Researcher: How does a nanobody grip a largely helical surface where exposed hydrophobic side chains lie among acidic ones? The target is a TPM domain-containing protein from Rubritalea.

Target sequence: MHLSAEECPHCGLVLAQLDELYAGFDRTVRRPHDAAGVLRVADRKRVTKWIARAERAFPQLYFCVATCSLSDEQNIRSYGFWLMNRGEFKDIPESASEDGCVMLLIDVNRKEVCLHVGYLLDAAMNEEESFDALTIGHPYLLESNFMHSIEVMLGGVRKYVKRLRRKARRLAK

Starting nanobody, numbered sequentially rather than by an antibody scheme: QVQLQESGGGLVQPGGSLRLSCAASGSLSSSAAMGWYRQPPGKQREWVATINRYGTPYYADSVKGRFAISRDNAKNTVYLQMNDLKPEDTAVYYCNAFDGGQNSWGQGTQVTVSS

Folding the sequences together gives this model.
């Protein structure tokens, strides 16, 4: 589901139901958004630096790295959908499109990961290809080596986003 | 659901070899990345090797040059060839499938390297 739709495409719940499911979660989205509390100060600085470099390369996009710790009744895809629709994103570059979000989301409890994108890239995105981009960092996630996992996965994300941007430009014509 | 079944574990002397197999059944897509992890006695589970859907292998530093991961997509099976085995390779070895951002695990197979 996109901003104009109220149903999550991954679980079928409407946003109002997701508001209840995620009521205890902070809606103020920082970059990085370390809701699970697994990033040290030095780690957060490294992520912020990576984001700044990526946003210089992709001025219409803005990048978010988010960690969470989800219960059995929650799932990473619906959380990401909820966060993108309900989140107040901080420090977004003026050049970035409101629809230009690229969010790497990590559930530290279940050791799961996904990539969420806004409308600017959504039509070009293929979910299987997005997981291909994350594959090399996944072993480090399973070992709870969160910062190294993030760094490796972000390398994959940058390459994939470059491809998505070219595809999205072709589809817009 | 994906079901993973490991086999090929056993007792072997230092310097020996074993080949582990992991057969996948159920709804595993051909796009899944497959991997091997191990849990040594009294330690946390650790990554050993991963093979992506294109057949590209990746290894932990501790096993590079000694272990080889491969896959046979026609049989939905992944293999771990373990050569020059050492006592520190003693562990329960688990197969993992990373499909759609989610993990499936096998039950594990014991590998014991002892003189």
């Amino acid at each position: 589901m996109h901003l104009s739709a109220e149903e999550c495409p991954h679980c079928g719940l409407v946003l109002a139901q997701l508001d209840e499911l995620y009521a205890g979660f902070d809606r103020t989205v920082r970059r990085p958004h370390d809701a699970a509390g697994v990033l040290r100060v030095a780690d957060r600085k490294r992520v912020t630096k990576w984001i700044a470099r990526a946003e210089r390369a992709f001025p219409q996009l803005y990048f978010c790295v988010a960690t969470c710790s989800l219960s059995d009744e929650q799932n990473i895809r619906s959380y990401g959908f909820w966060l993108m629709n309900r989140g107040e994103f901080k420090d977004i570059p003026e050049s970035a499109s409101e629809d230009g979000c690229v969010m790497l989301l990590i559930d530290v409890n279940r050791k799961e990961v996904c990539l969420h994108v806004g409308y600017l890239l959504d039509a070009a995105m293929n979910e299987e290809e997005s997981f291909d981009a994350l594959t090399i960092g996944h072993p480090y996630l399973l070992e709870s080596n969160f910062m190294h996992s993030i760094e490796v996965m972000l390398g994959g994300v940058r390459k994939y986003v470059k491809r998505l941007r070219r595809k999205a430009r072709r589809l817009a014509k | 659901q994906v079901q993973l079944q490991e086999s090929g574990g056993g007792l072997v002397q230092p310097g020996g070899s074993l080949r582990l197999s992991c057969a996948a059944s159920g709804s595993l897509s051909s796009s899944a990345a497959m991997g091997w992890y191990r849990q040594p006695p009294g330690k946390q589970r650790e990554w050993v090797a991963t093979i992506n859907r294109y057949g590209t292998p990746y290894y932990a530093d501790s096993v590079k040059g000694r272990f080889a991961i491969s896959r046979d997509n026609a049989k939905n099976t992944v293999y771990l060839q373990m050569n020059d085995l050492k006592p520190e390779d003693t562990a329960v070895y688990y197969c993992n499938a990373f499909d759609g951002g989610q993990n499936s695990w096998g039950q594990g197979t014991q590998v014991t390297v002892s003189s």

Modeller: It must cover greasy patches while leaving charged groups with partners or water. All structures and outcomes here are computed, with nothing measured. Initially, the binder's CDR1 and CDR2 meet target E128, D132, T135 and I136, CDR3 reaches R77, V113 and H138, and framework aromatics cover P139, Y140 and L142.

Researcher: Does N96W/G101W damage the interface?

Modeller: Yes, predicted binding suffers badly. In CDR3, N96 only grazes target H138 and L142, and G101 skims E112, V113 and F131. The variant has no reliable pose. Two bulky rings may crowd the interface, but neither can be blamed individually.

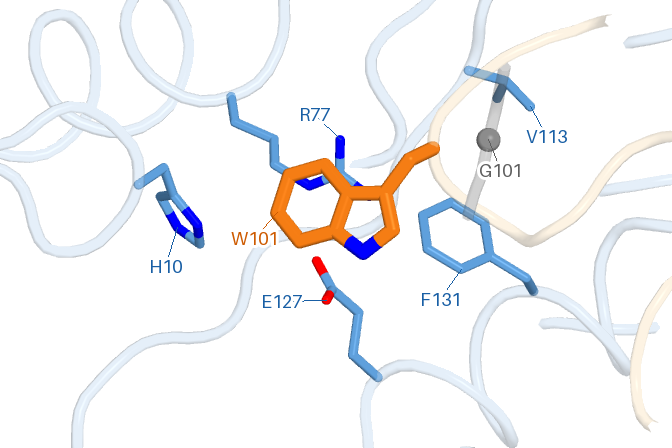
G101W overlaid on the earlier pose near target R77, V113 and F131, with the old side chain gray, the new orange and target residues blue. Dashes in these pictures mark polar contacts in a single prediction; a bond that most other predictions lack is treated as absent in the text.

Researcher: Would Y54W/Y58V count as affinity maturation?

Modeller: No, it erodes predicted affinity. In CDR2, Y54 brushes target D132 and Y58 rests against I136. With no dependable pose afterwards, the loss cannot be traced to either mutation.

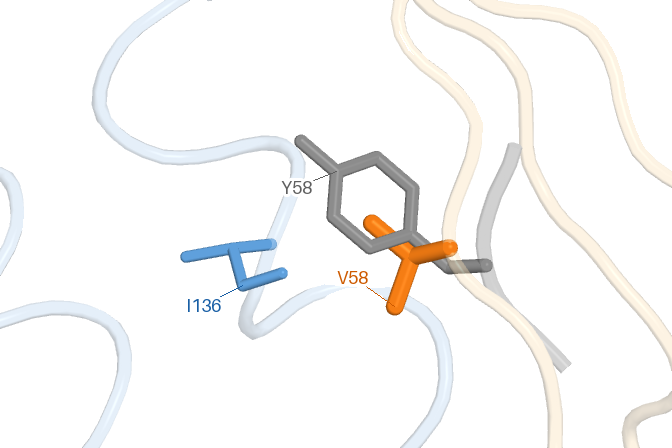
Y58V beside target I136.

Researcher: Is G101N better or worse than the incumbent, still the starting design?

Modeller: Much worse in the prediction. Glycine's light touch on target V113 and F131 gives way to an uncertain pose. The loop may need glycine's small size or backbone freedom.

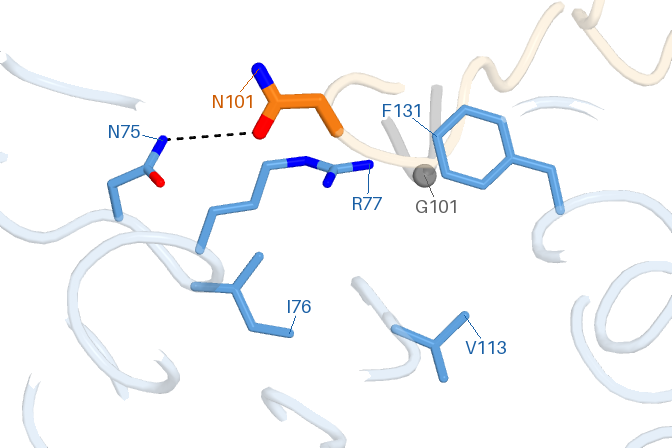
G101N near target R77, V113 and F131.

Researcher: What does Y58K do to affinity?

Modeller: It sharply reduces predicted affinity, and no clear pose emerges. A charged amine may be a poor replacement for a ring beside the target's hydrophobic I136.

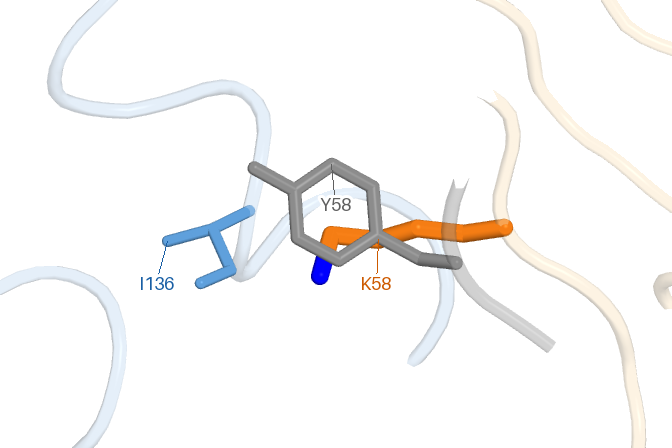
Y58K beside target I136.

Researcher: Is Y58G likely to strengthen binding?

Modeller: No, it is predicted to be neutral. The contact with target I136 disappears, as does binder S31's hydrogen bond to E128. The ring therefore seems dispensable, and lysine's penalty presumably comes from what it introduces. We keep tyrosine.

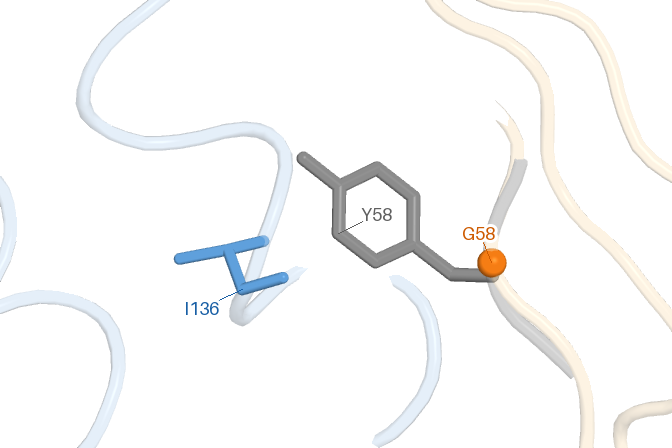
Y58G beside target I136.

Researcher: Does G100R impair binding?

Modeller: No, it improves predicted binding and becomes the incumbent. This CDR3 position keeps its backbone hydrogen bond to target R77 and now also lies against F131, while binder Y54 settles against D132. Arginine's long hydrocarbon stem plausibly covers aromatic surface that glycine cannot.

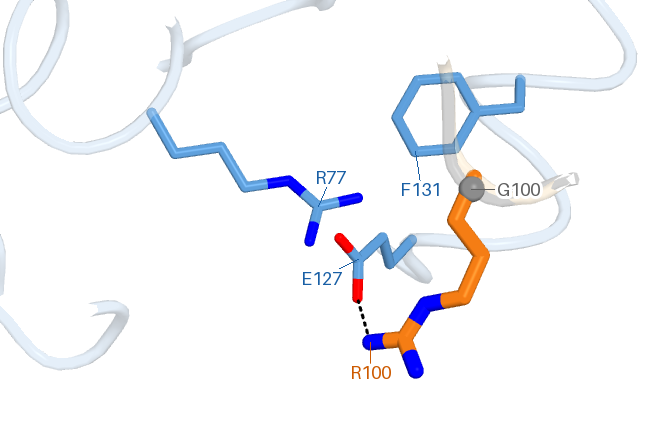
G100R with target R77, E127 and F131.

Researcher: Does adding G101Y harm the interface?

Modeller: Yes, predicted binding suffers. Where glycine hardly touches, tyrosine reaches target R77, V113, C114, E127 and F131. However, binder R100 loses both its R77 hydrogen bond and its F131 contact, and R53 shifts its packing from D132 to E128. The ring seems to win contacts at its neighbour's expense.

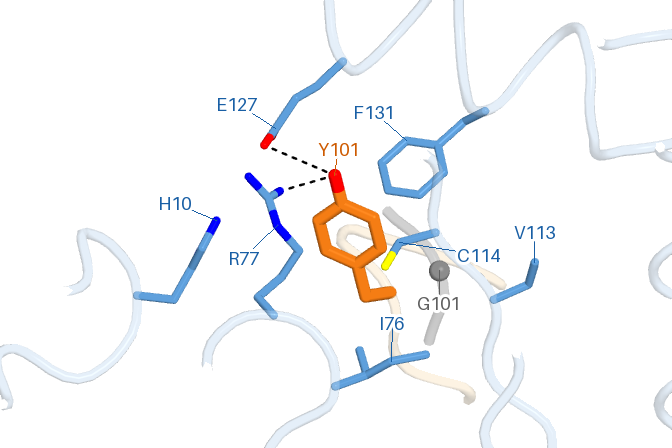
G101Y among target R77, V113, C114, E127 and F131.

Researcher: Would S31N mature affinity?

Modeller: No, predicted affinity falls. In CDR1, serine sits against target E128 and hydrogen-bonds to it, whereas asparagine only grazes it. The longer amide apparently cannot reproduce the hydroxyl's fit.

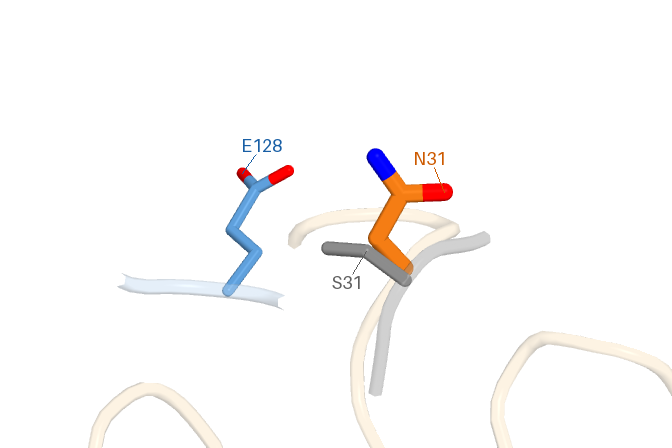
S31N beside target E128.

Researcher: Does F98W leave binding better or worse?

Modeller: Far better, by prediction, so it joins R100 in the incumbent. This CDR3 phenylalanine contacts target V113 and H138. Tryptophan keeps both, adds F131, L134 and T135, and hydrogen-bonds to H138. Its larger ring probably fills the patch more fully, while its NH offers a donor that phenylalanine lacks. Binder R100 also gains contact with E128, though Y54 slips from D132.

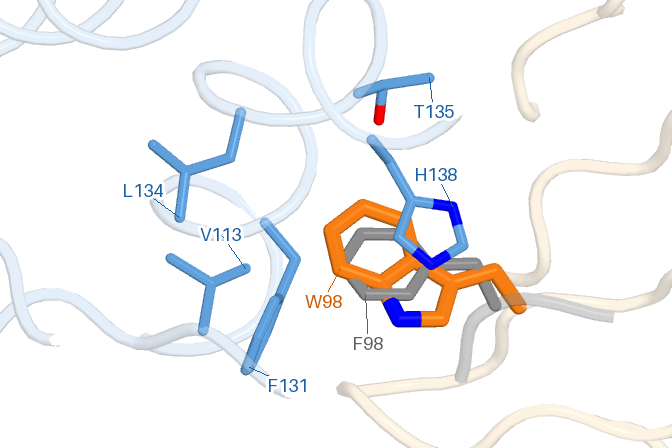
F98W among target V113, F131, L134, T135 and H138.

Researcher: What does S31I/A33S do to affinity?

Modeller: It raises predicted affinity, and both CDR1 mutations carry forward. Position 31 gives up its contact with target E128, while 33, previously grazing T135, now also brushes H138. Binder A32 gains F131 and Y54 regains D132, but R53 loses its salt bridge to E128. The loops may sit more favorably, though neither mutation's own contacts explain the gain.

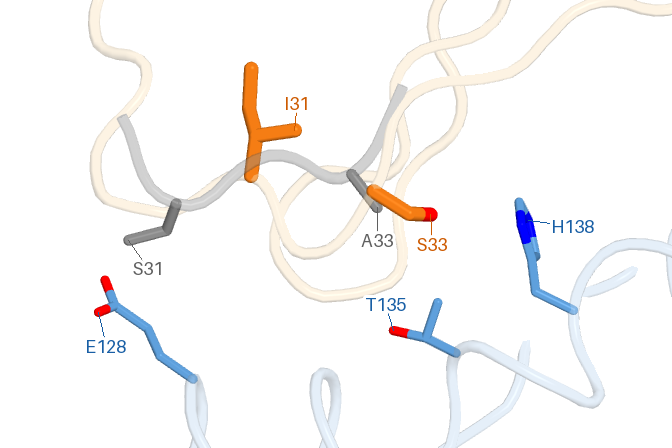
S31I/A33S with target E128, T135 and H138.

Researcher: Is N103E likely to strengthen binding?

Modeller: No, it is expected to weaken it greatly. In CDR3, N103 hydrogen-bonds to target H138, and with glutamate no trustworthy pose remains. Exchanging a neutral amide for a carboxylate removes a donor and may bury an unpaired charge.

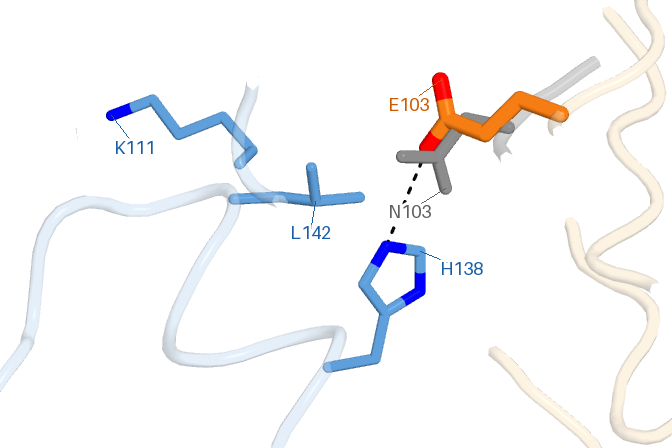
N103E near target K111, H138 and L142.

Researcher: Does A32S/N103L impair binding?

Modeller: Yes, severely in the model. S32 retains alanine's contact with target F131 and adds D132, while L103 trades the H138 hydrogen bond for contact with L142. Binder W98 also moves toward L142, losing V113, F131 and L134. That displacement could account for the drop, though neither mutation is isolated.

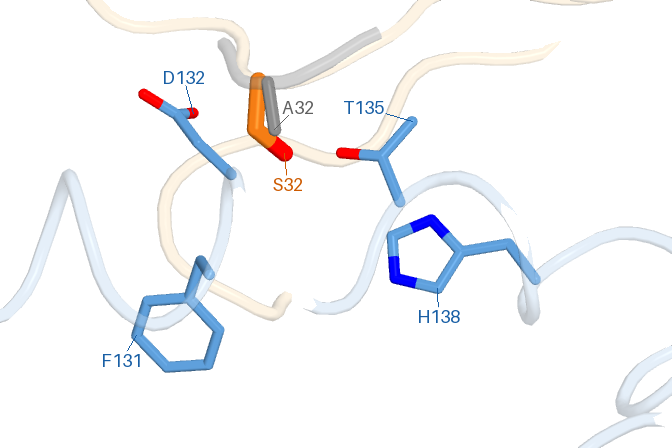
A32S near target F131, D132, T135 and H138.

Researcher: Is S33R damaging to the interface?

Modeller: Yes, predicted binding suffers greatly. Serine lightly touches target T135 and H138, while the arginine variant has no reliable pose. A position that accepts alanine or serine may lack room for a long, charged side chain.

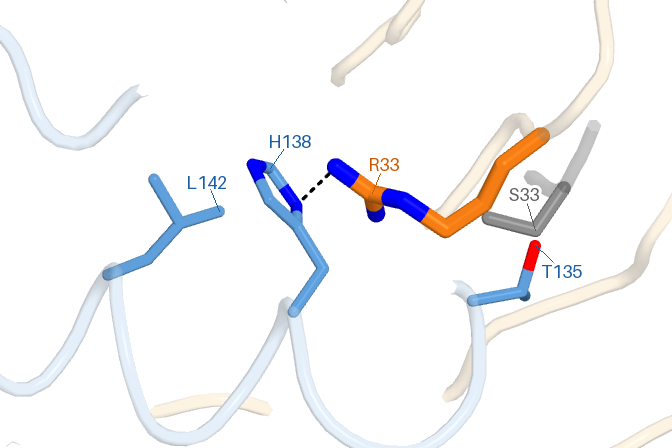
S33R near target T135, H138 and L142.

Researcher: Would the reversions I31S/W98F be affinity-maturing?

Modeller: No, predicted affinity drops steeply. S31 regains target E128, binder R53 recovers its salt bridge there, and N103 bonds to K111's backbone. But position 98 loses L134, T135 and its H138 hydrogen bond, while binder A32 and R100 leave F131. Given F98W's effect alone, losing tryptophan probably matters, although position 31 may contribute.

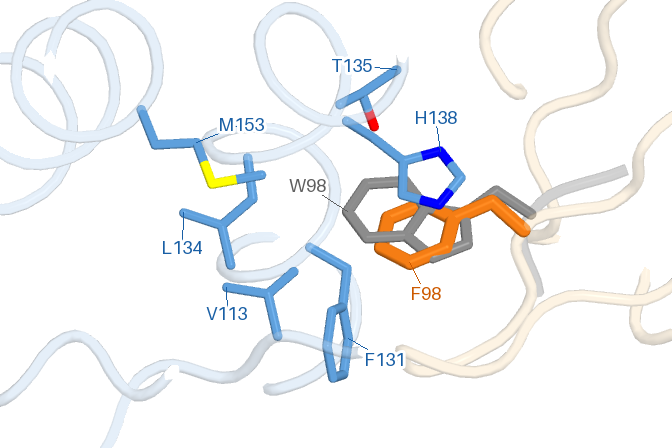
W98F among target V113, F131, L134, T135 and H138.

Researcher: Is N52Y/G101A better or worse than the incumbent?

Modeller: Predicted to be far worse. CDR2's N52 skims target T135, and G101 skims E112 and F131. The variant's pose is unresolved. The result fits the other substitutions at 101, but tyrosine at 52 could also cause crowding.

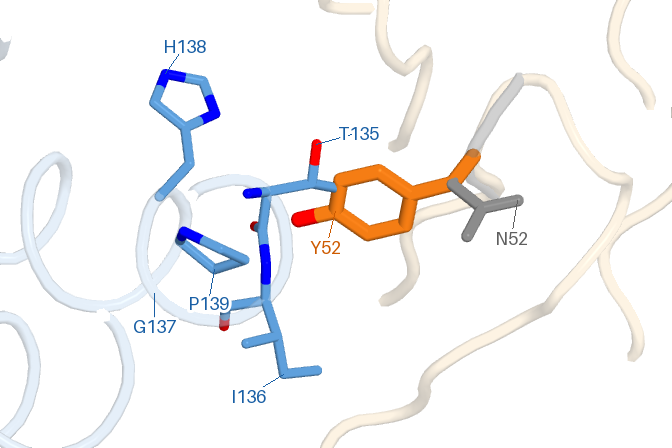
N52Y overlaid on the earlier pose near target T135, I136, H138 and P139.

Researcher: Which design is best overall?

Modeller: The one carrying S31I/A33S/F98W/G100R, which is predicted to bind far better than the start and has a confidently modelled interface.

Final sequence: QVQLQESGGGLVQPGGSLRLSCAASGSLSSIASMGWYRQPPGKQREWVATINRYGTPYYADSVKGRFAISRDNAKNTVYLQMNDLKPEDTAVYYCNAWDRGQNSWGQGTQVTVSS

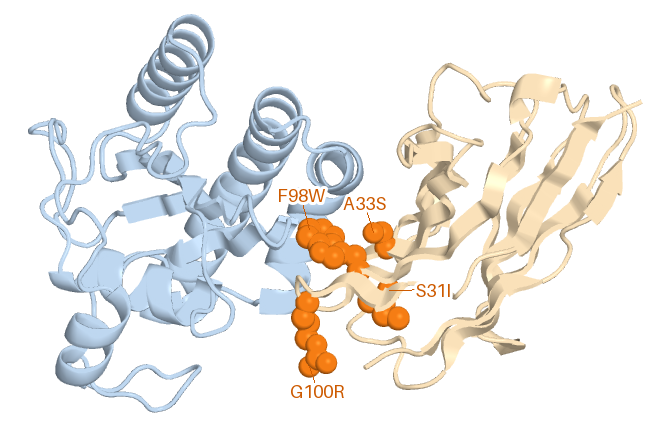
The final complex, with the target pale blue, the binder pale orange and side chains that differ from the start as orange spheres.

Researcher: What does this target want from a binder?

Modeller: The predictions favor tryptophan at binder position 98, spanning target V113, F131, L134 and T135 and hydrogen-bonding to H138. Around it, they favor arginine at 100, covering F131 with its backbone bonded to R77, and a neutral amide at 103 for H138. Binder A32 also meets F131, R53 and Y54 engage D132, and framework Y37, W47 and W105 cover the P139, Y140 and L142 patch, though none of these is varied alone.

They also favor glycine at 101 and a small residue at 33. They argue against asparagine at 31, lysine at 58, glutamate at 103, and added contacts that come at the cost of dislodging W98 or R100.